Sequence edits in a nanobody designed against a DUF3152 protein

The target was a DUF3152 domain-containing protein from Actinomycetota. The site lay along a short helix and the loop that follows it, with further loops nearby. All binding outcomes described here were predicted from computed structures of the target and binder together, and nothing was measured.

Target sequence: MKSSGKFDNTTLNLNAAGSSGTLRTYTVRTETSSGLDANKVAAQIAAVLNDPRSWTGKGSVRFALVAEPAKASFTITLASPVTAAKSCAITSGTCLVGTEVVLDALAWKNTAATYGSDAAGWQSYLVNHGVGTALGKKPANCAKAGKPAPVMMAQQATLGGCAANAWPYP

Starting nanobody (VHH) sequence: QVQLQESGGGLVQAGGSLRLSCAASGTLVSDSSMGWYRQAPGKEREFVATIDGSGRTVYADSVKGRFTISRDNAKNTVYLQMNSLKPEDTAVYYCAVRPPSDYRTVYWGQGTQVTVSS

A model of the two together, with the target as the first chain:
């Protein structure tokens, strides 16, 4: 995947699920060289963040997708590996730079071996882990073999004996 | 503590080759995301190559096909094989790591000078 350094921003606006919690506005953009459709990706991300298993599940935070970057409190960017490596120094599929959550677009397209054939689960993990960094959540490790891995655990290479898990509140 | 030690830099003629080494301590290379970055005088540090814990590699367009990142898990060391060197490759080369237990932090080596003469 080549680096273009150019981005398509979503044109979608989608309300937050529910009425409880701090409203966090966000927008989504995809690097043009990634071949990802910004609106399709944004709709998928919104579905993950509005899921009751996501960060909104305890009623403390809600997520509204906005089309205007100036109205967003943070940005989710799907970037080519080269662009992600430039922005993040080194990444394990996600990083946070200021108010920008950078997701590696190649990682988005290629399910990690730890997730087997579960592409949707893997993509949900990338979203929830990346947004977790924007919420100030700290890294975690597998606490007990056979249990769901914490969503804030890096799950790309190993699960430390835990089961793959994409959700803060599974 | 995580520490990185680069070696293998030096002066080489254009078209030549060098192999940089980065010995790591305080983290396992096999579990970590690691990479090489370079900085020429008066320029910002730029991405060269990375390898993640799963062994996936990424290269900057300017070095693709000429440079190869690899690792030796037994020696806990990451390498950058640099072939077909150009004067534009002249820079201080830094090794970097993001260990899985502290992946929010990037640890940097002190750097090794590579100078490519025309």
């Amino acid at each position: 995947m080549k680096s273009s350094g150019k981005f398509d921003n979503t044109t979608l606006n989608l309300n937050a699920a529910g009425s409880s919690g701090t409203l966090r506005t966000y927008t989504v953009r995809t690097e043009t060289s990634s071949g990802l459709d910004a609106n399709k990706v944004a709709a998928q991300i919104a579905a993950v963040l509005n899921d009751p298993r996501s960060w909104t599940g305890k009623g403390s935070v809600r997520f509204a997708l906005v089309a205007e970057p100036a109205k967003a409190s943070f940005t989710i960017t799907l970037a080519s590996p080269v662009t992600a490596a430039k922005s993040c120094a080194i990444t394990s599929g996600t990083c946070l730079v200021g108010t920008e959550v950078v997701l590696d677009a190649l990682a988005w397209k290629n399910t990690a071996a730890t997730y087997g054939s579960d592409a949707a689960g893997w993509q949900s993990y990338l979203v929830n882990h990346g947004v977790g960094t924007a919420l100030g959540k700290k890294p975690a490790n597998c606490a007990k073999a056979g249990k769901p891995a914490p969503v804030m655990m890096a799950q790309q290479a190993t699960l430390g004996g835990c089961a793959a898990n994409a959700w803060p509140y599974p | 503590q995580v520490q990185l030690q680069e070696s293998g830099g030096g002066l080489v003629q254009a078209g030549g080759s060098l192999r940089l080494s980065c010995a790591a301590s305080g983290t396992l290379v096999s579990d970590s995301s690691m990479g090489w970055y370079r900085q020429a005088p008066g320029k910002e540090r730029e991405f060269v190559a990375t390898i993640d814990g799963s062994g996936r590699t990424v290269y900057a367009d300017s070095v693709k096909g000429r440079f190869t990142i690899s690792r030796d898990n037994a020696k806990n060391t990451v390498y950058l094989q640099m072939n077909s060197l150009k004067p534009e490759d002249t820079a201080v080369y830094y090794c970097a790591v993001r260990p899985p237990s502290d992946y929010r932090t990037v640890y940097w080596g002190q750097g090794t000078q590579v100078t490519v003469s025309s």

Residues are numbered sequentially along each chain, not by an antibody scheme. At the start, binder Ser33 (CDR1), Tyr37 (framework), Ala96 and Arg98 (both CDR3) surrounded Ile90 in the target loop, while binder Phe47 and Val58 lay against the preceding helix. In each round, a script edited the best design so far, called the incumbent.

Round 1 paired S54Y in CDR2 with R98Y. Binder Ser54 had grazed target Ala157, while Arg98 had rested on target Ile90 and hydrogen-bonded to the backbone of Cys88 and Ile90. Predicted affinity decreased. The variant could not be placed reliably, perhaps because tyrosine could not reproduce arginine's backbone bonds.

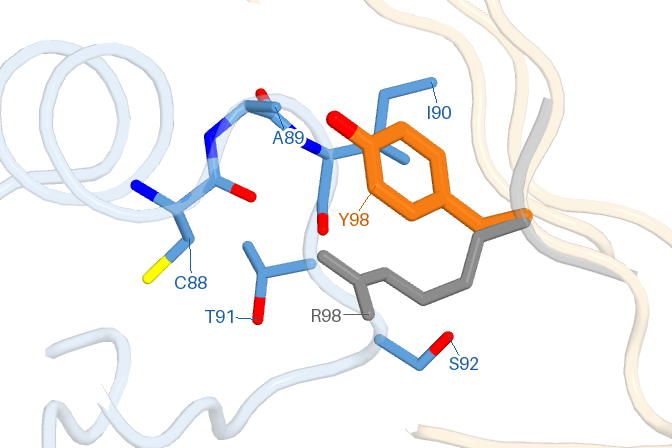
R98Y overlaid on the earlier pose near target Cys88 to Ser92, with the old side chain gray, the new one orange and target residues blue. Dashes in these pictures mark polar contacts in a single prediction; some don't hold up in repeat predictions, and the text doesn't count them.

Round 2 made V58L in CDR2, where valine had contacted target Pro81 and Val82. The edit was predicted to be damaging. No dependable arrangement emerged, and the longer leucine may have fitted poorly against the helix.

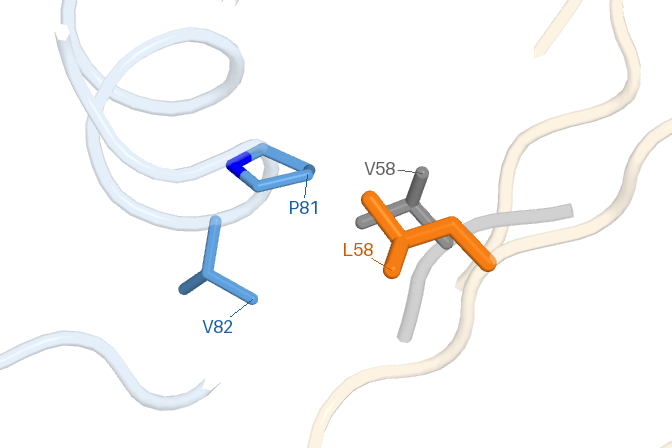
V58L beside target Pro81 and Val82.

In round 3, R104S replaced a CDR3 arginine that had skimmed target Gly136 and Lys137. Computed binding was essentially unchanged, and the incumbent was retained. Serine made no lasting contact, suggesting that the arginine contributed little in this pose.

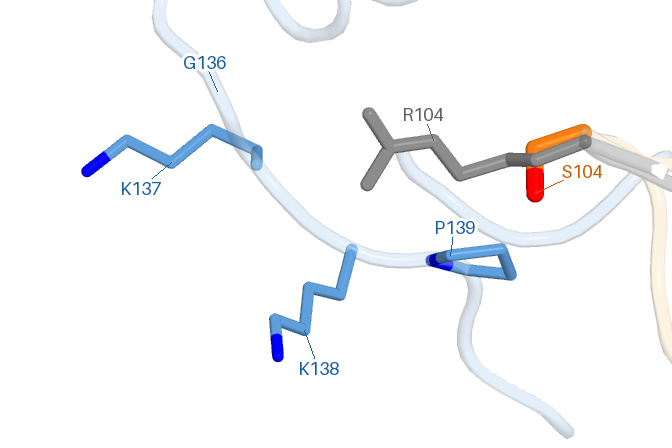
R104S near target Gly136 to Pro139.

Round 4 combined A96I, R98S and Y103L in CDR3. Binder Ala96 and Arg98 had met target Ile90, and Tyr103 had lain against target Pro139. Computed binding went down sharply. Without a trustworthy model of the complex, the loss could not be traced to any one edit.

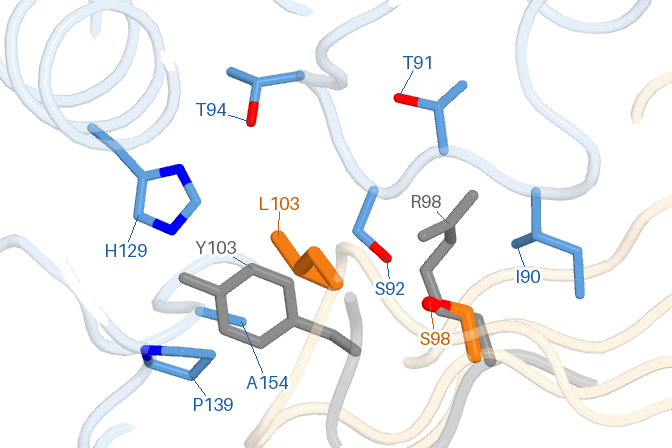
Y103L and R98S with target residues including Ile90, His129 and Pro139.

Round 5 tested R56Y in CDR2, whose arginine had lightly touched target Asp104, Leu106 and Ala107. The variant was predicted to bind more weakly. Its placement was uncertain, although a lost attraction to the target aspartate was one possible cause.

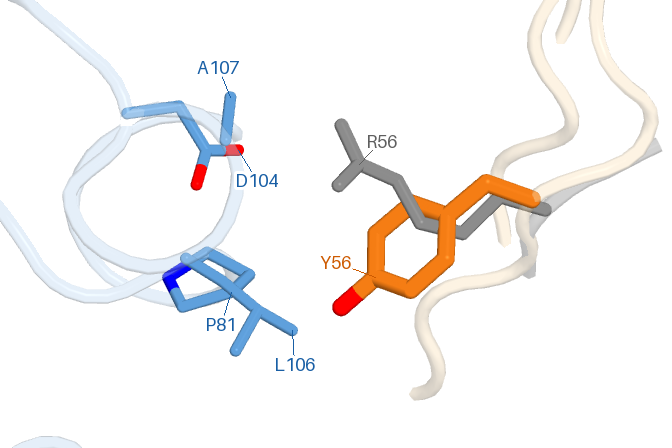
R56Y near target Pro81, Asp104, Leu106 and Ala107.

Round 6 introduced S33D, R98Y and Y103S, replacing the serine and arginine at target Ile90 and the tyrosine at target Pro139. Predicted affinity decreased greatly. No clear binding mode was found; a charge beside the hydrophobic isoleucine and the removal of existing contacts could both have contributed.

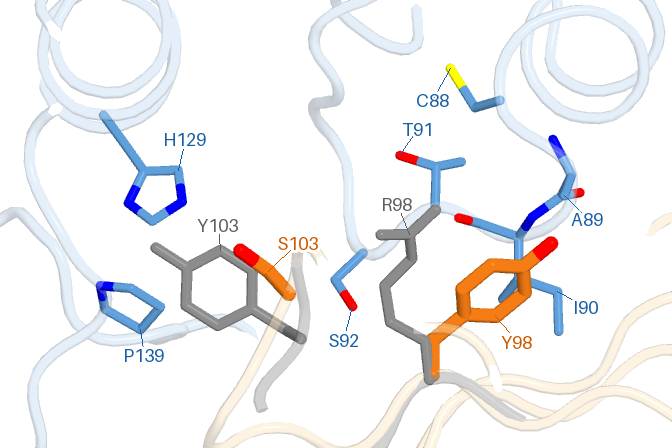
Y103S and R98Y overlaid on the earlier pose, with target Cys88 to Ser92, His129 and Pro139.

Round 7 brought together R56H, A96Y and R98F. Binder Arg56 had sat at the edge of the site, whereas Ala96 and Arg98 had engaged target Ile90. The set was predicted to be severely damaging. The model settled on no firm orientation, plausibly because the aromatic rings crowded the loop and phenylalanine offered no side-chain hydrogen bond.

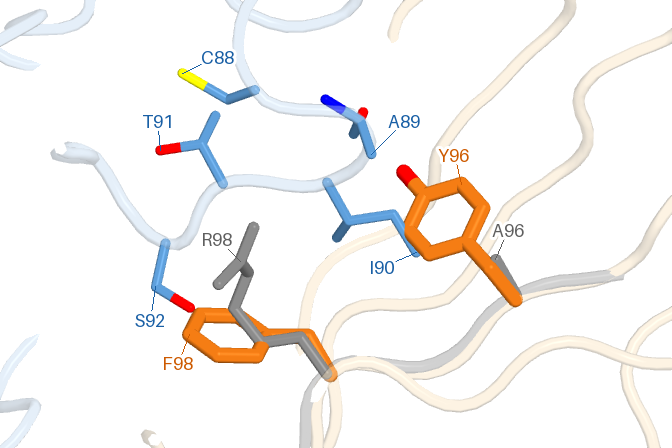
R98F and A96Y overlaid on the earlier pose beside target Cys88 to Ser92.

Round 8 applied G53D, A96M and R98K. Binder Gly53, in CDR2, had only brushed target Ala157, and the other positions had contacted target Ile90. Computed binding went up markedly, and the variant became the incumbent. In a shifted pose, Asp53 rested on target Thr91 and hydrogen-bonded to the backbone of Ser92. Binder Met96 and Lys98 both lay against target Ala89, with the lysine bonding to its backbone. Binder Ser33 gained hydrogen bonds to target Thr91 and the Ile90 backbone, while binder Tyr37 lost its hold on target Ala89. The new arrangement probably matched the loop's exposed polar groups better, but no single edit could be credited.

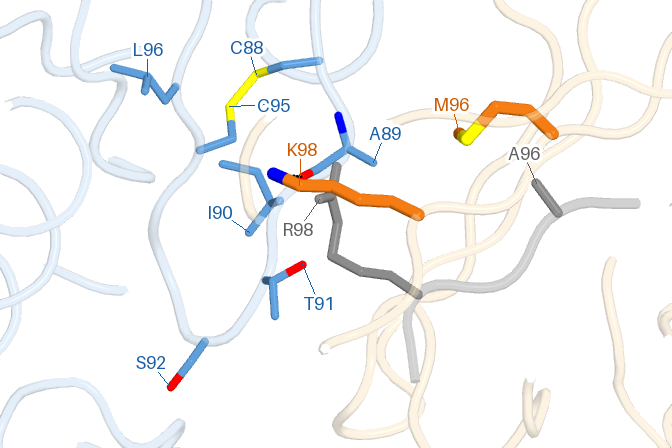
R98K and A96M with target Cys88 to Ser92, Cys95 and Leu96.

Round 9 comprised D53S, K98R and P100V. Binder Asp53 had held target Thr91 and Ser92, Lys98 had held target Ala89, and Pro100 in CDR3 had grazed target Pro139. Weaker binding was predicted. Arginine kept the bond to Ala89, and valine lightly touched Thr91 and Pro139, but Ser53 had no stable partner and binder Ser54 lost contact with target Ala157. The CDR2 losses were a likely contributor.

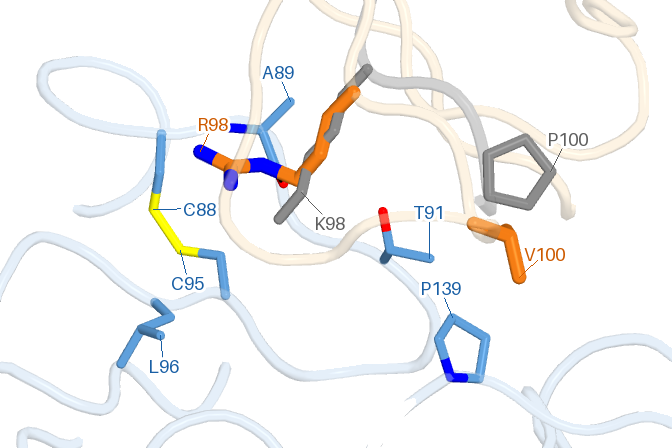
K98R and P100V with target residues including Ala89, Thr91 and Pro139.

Round 10 made only D53S and K98R, at the same contacts with target Ala89, Thr91 and Ser92. Predicted affinity decreased steeply. Again serine made no lasting contact and arginine kept the backbone bond. Because round 9 differed only by P100V and suffered less, valine at binder position 100 appeared helpful in this background.

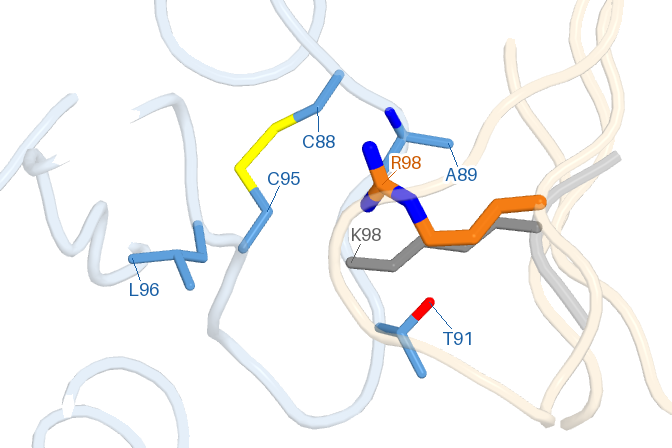
K98R among target Cys88, Ala89, Thr91, Cys95 and Leu96.

In round 11, D53E lengthened the acidic side chain at target Thr91 and Ser92. This was predicted to be advantageous and was carried forward. Glutamate preserved the aspartate's contacts and also nestled against Ser92. Binder Asp52 and Ser54 gained hydrogen bonds to target Gln156, and binder Tyr103 reached target Lys138. The extra methylene may have let CDR2 engage both target loops at once.

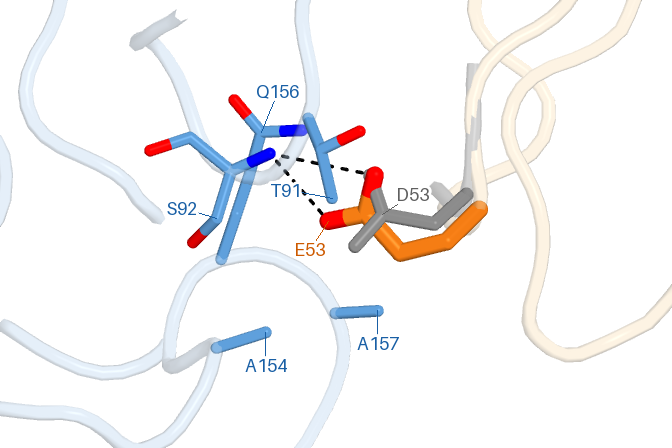
D53E with target Thr91, Ser92, Ala154, Gln156 and Ala157.

Round 12 joined R56Y with R104S. In the incumbent, binder Arg56 had skimmed target Gln156, while Arg104 had lain on target Leu96 and bonded to the backbone of target Gly98. The pair was predicted to be highly damaging. Serine made no persistent contact, and tyrosine only brushed target Pro81, Asp104 and Leu106. The CDR2 bonds to Gln156 disappeared, although binder Phe47 gained contact with target Val82. R104S, tolerated in round 3, may have become costly once the arginine had firm partners, but R56Y had also been unfavorable alone.

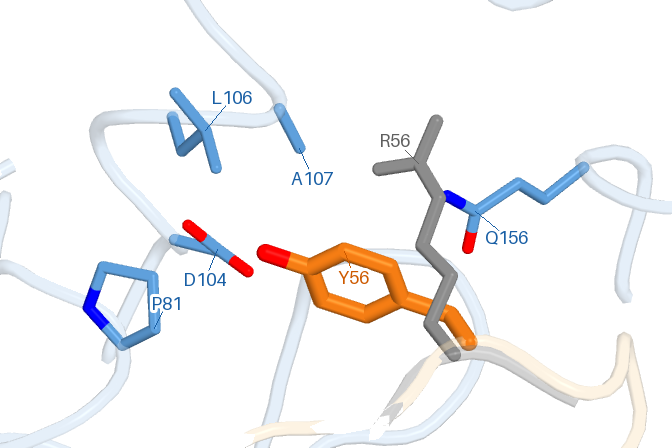
R56Y near target Pro81, Asp104, Leu106, Ala107 and Gln156.

Round 13 used R56S, K98N and R104G, replacing basic residues that had respectively grazed target Gln156, bonded to target Ala89 and engaged target Leu96 and Gly98. Computed binding went down substantially. No reliable complex was obtained, possibly because the shorter residues could not reach the target backbone.

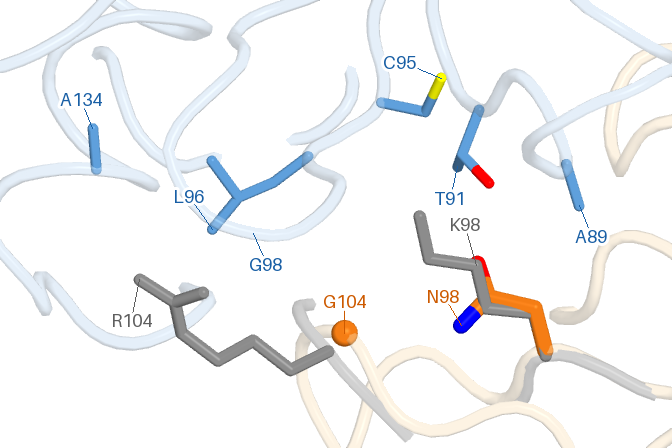
K98N and R104G overlaid on the earlier pose, with target residues including Ala89, Leu96 and Gly98.

Round 14 made E53Q, exchanging the carboxylate at target Thr91 and Ser92 for an amide. The variant was predicted to bind much more weakly. Glutamine touched those residues only faintly, and the Ser92 backbone bond vanished along with the contacts gained at target Gln156 and Lys138. Since the side chains are similar in size, the charged group's strength as a hydrogen-bond acceptor probably mattered.

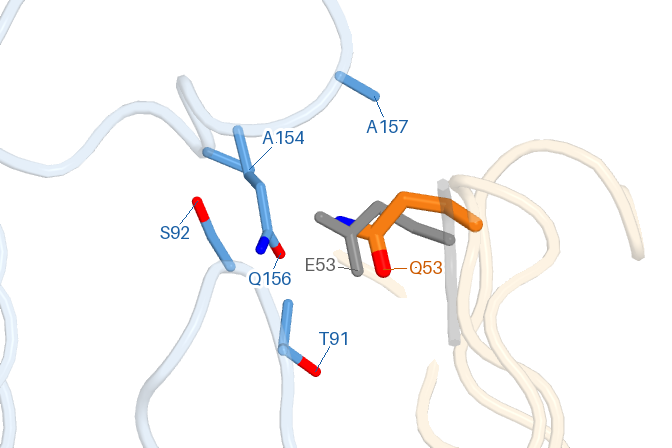
E53Q with target Thr91, Ser92, Ala154, Gln156 and Ala157.

Round 15 combined S54G and P100I. Binder Ser54 had bonded to target Gln156 and rested on it and Ala157, while Pro100 had scarcely reached target Pro139. Predicted affinity increased, and both edits entered the incumbent. Isoleucine fitted against target Thr91 and Ala154. Glycine kept only light contact, but binder Glu53 gained a bond to Gln156 while easing its packing against target Ser92, and binder Ser33 lost its bond to Thr91. Added hydrophobic contact at position 100 would agree with rounds 9 and 10, although neither edit was tested alone.

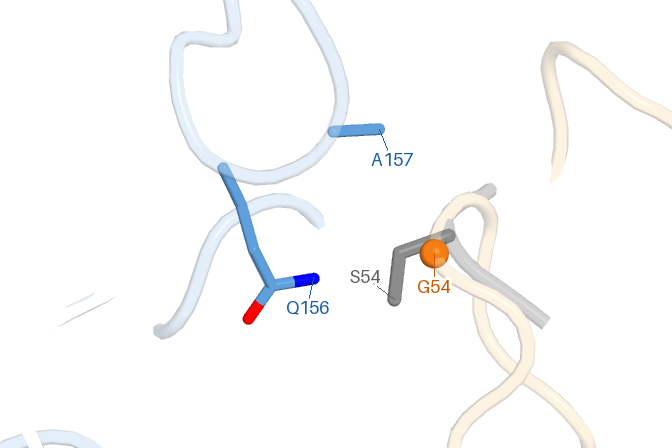
S54G beside target Gln156 and Ala157.

Round 16 tested E53N and M96Y. The glutamate had linked target Thr91, Ser92 and Gln156, and the methionine had covered target Ala89. A large decrease in affinity was predicted. The binder's position was unresolved; loss of the carboxylate and crowding by tyrosine were both plausible causes.

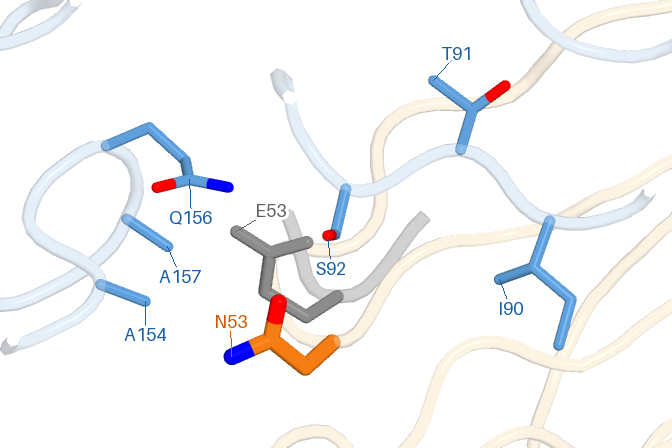
E53N with target residues including Thr91, Ser92 and Gln156.

In round 17, S33Y and K98A replaced residues that had bonded to the target backbone at Ile90 and Ala89, respectively. Computed binding went far down. Tyrosine spread over target Ala89, Ile90 and Thr91, while alanine hardly reached the loop. Binder Glu53 lost contact with Thr91, binder Arg56 met target Leu106, and binder Arg104 left target Leu96 and Gly98 for the Thr133 backbone. The added packing apparently did not replace the lost hydrogen bonds.

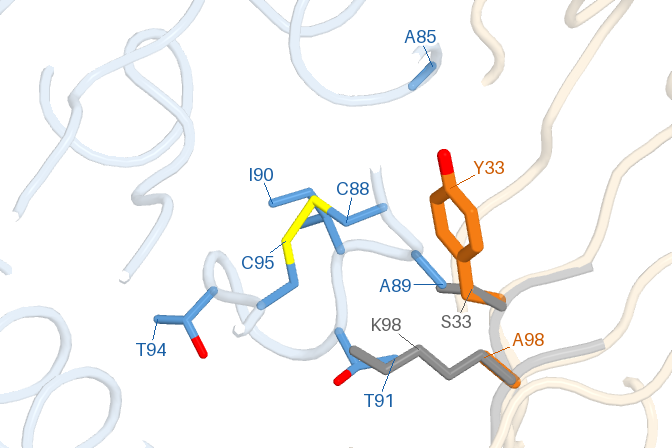
S33Y and K98A with target residues including Ala89, Ile90 and Thr91.

Round 18 paired K98R with S101D in CDR3. The lysine had bonded to target Ala89, and the serine had grazed target Pro139. The edits were predicted to be damaging. Both new residues kept those contacts, and binder Ser33 and Glu53 regained the interactions lost in round 15. However, binder Glu53 lost its bond to target Gln156, Ile100 its contact with target Thr91, and Arg104 its bond to target Gly98. The bulkier arginine may have displaced its neighbors, but an effect of the aspartate could not be excluded.

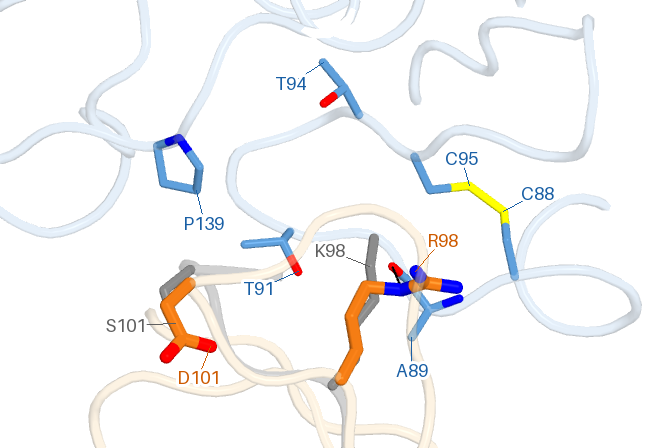
K98R and S101D with target residues including Ala89, Thr91 and Pro139.

The best design overall came from round 15. It carried G53E, S54G, A96M, R98K and P100I relative to the start and was predicted to bind far more tightly, with a confidently modeled interface.

Final nanobody sequence: QVQLQESGGGLVQAGGSLRLSCAASGTLVSDSSMGWYRQAPGKEREFVATIDEGGRTVYADSVKGRFTISRDNAKNTVYLQMNSLKPEDTAVYYCMVKPISDYRTVYWGQGTQVTVSS

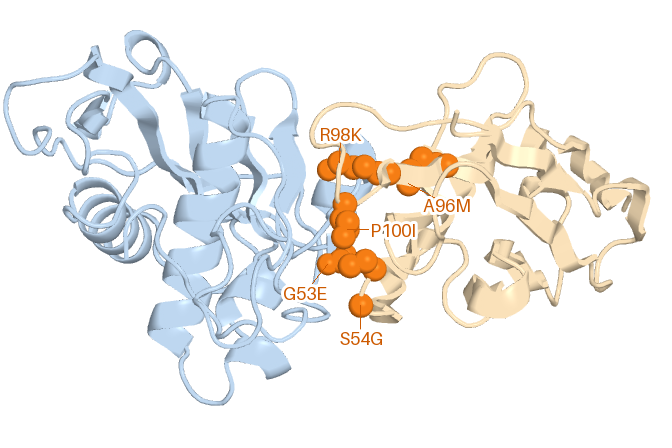
The final complex, with the target pale blue, the binder pale orange and side chains that differ from the start as orange spheres.

Taken together, the predictions favored a binder that hydrogen-bonded to the target backbone from Ala89 to Ser92, using a small serine at binder position 33, an acid at 53 and lysine at 98. The evidence was clearest at 53, where glutamate surpassed both aspartate and glutamine. Nonaromatic hydrophobic residues accompanied these bonds, with binder Met96 on target Ala89, Ile100 on target Thr91 and Ala154, and Val58 on the helix. Binder Tyr103 lay among target His129, Thr133, Pro139 and Met152, and binder Arg104 reached target Leu96 and Gly98. The predictions disfavored a neutral residue at binder position 53, leucine at 58 and tyrosine at 56. On the weaker evidence of combined edits, they also argued against aromatic residues at 33, 96 or 98, and against replacing Lys98, Tyr103 or, once it was engaged, Arg104.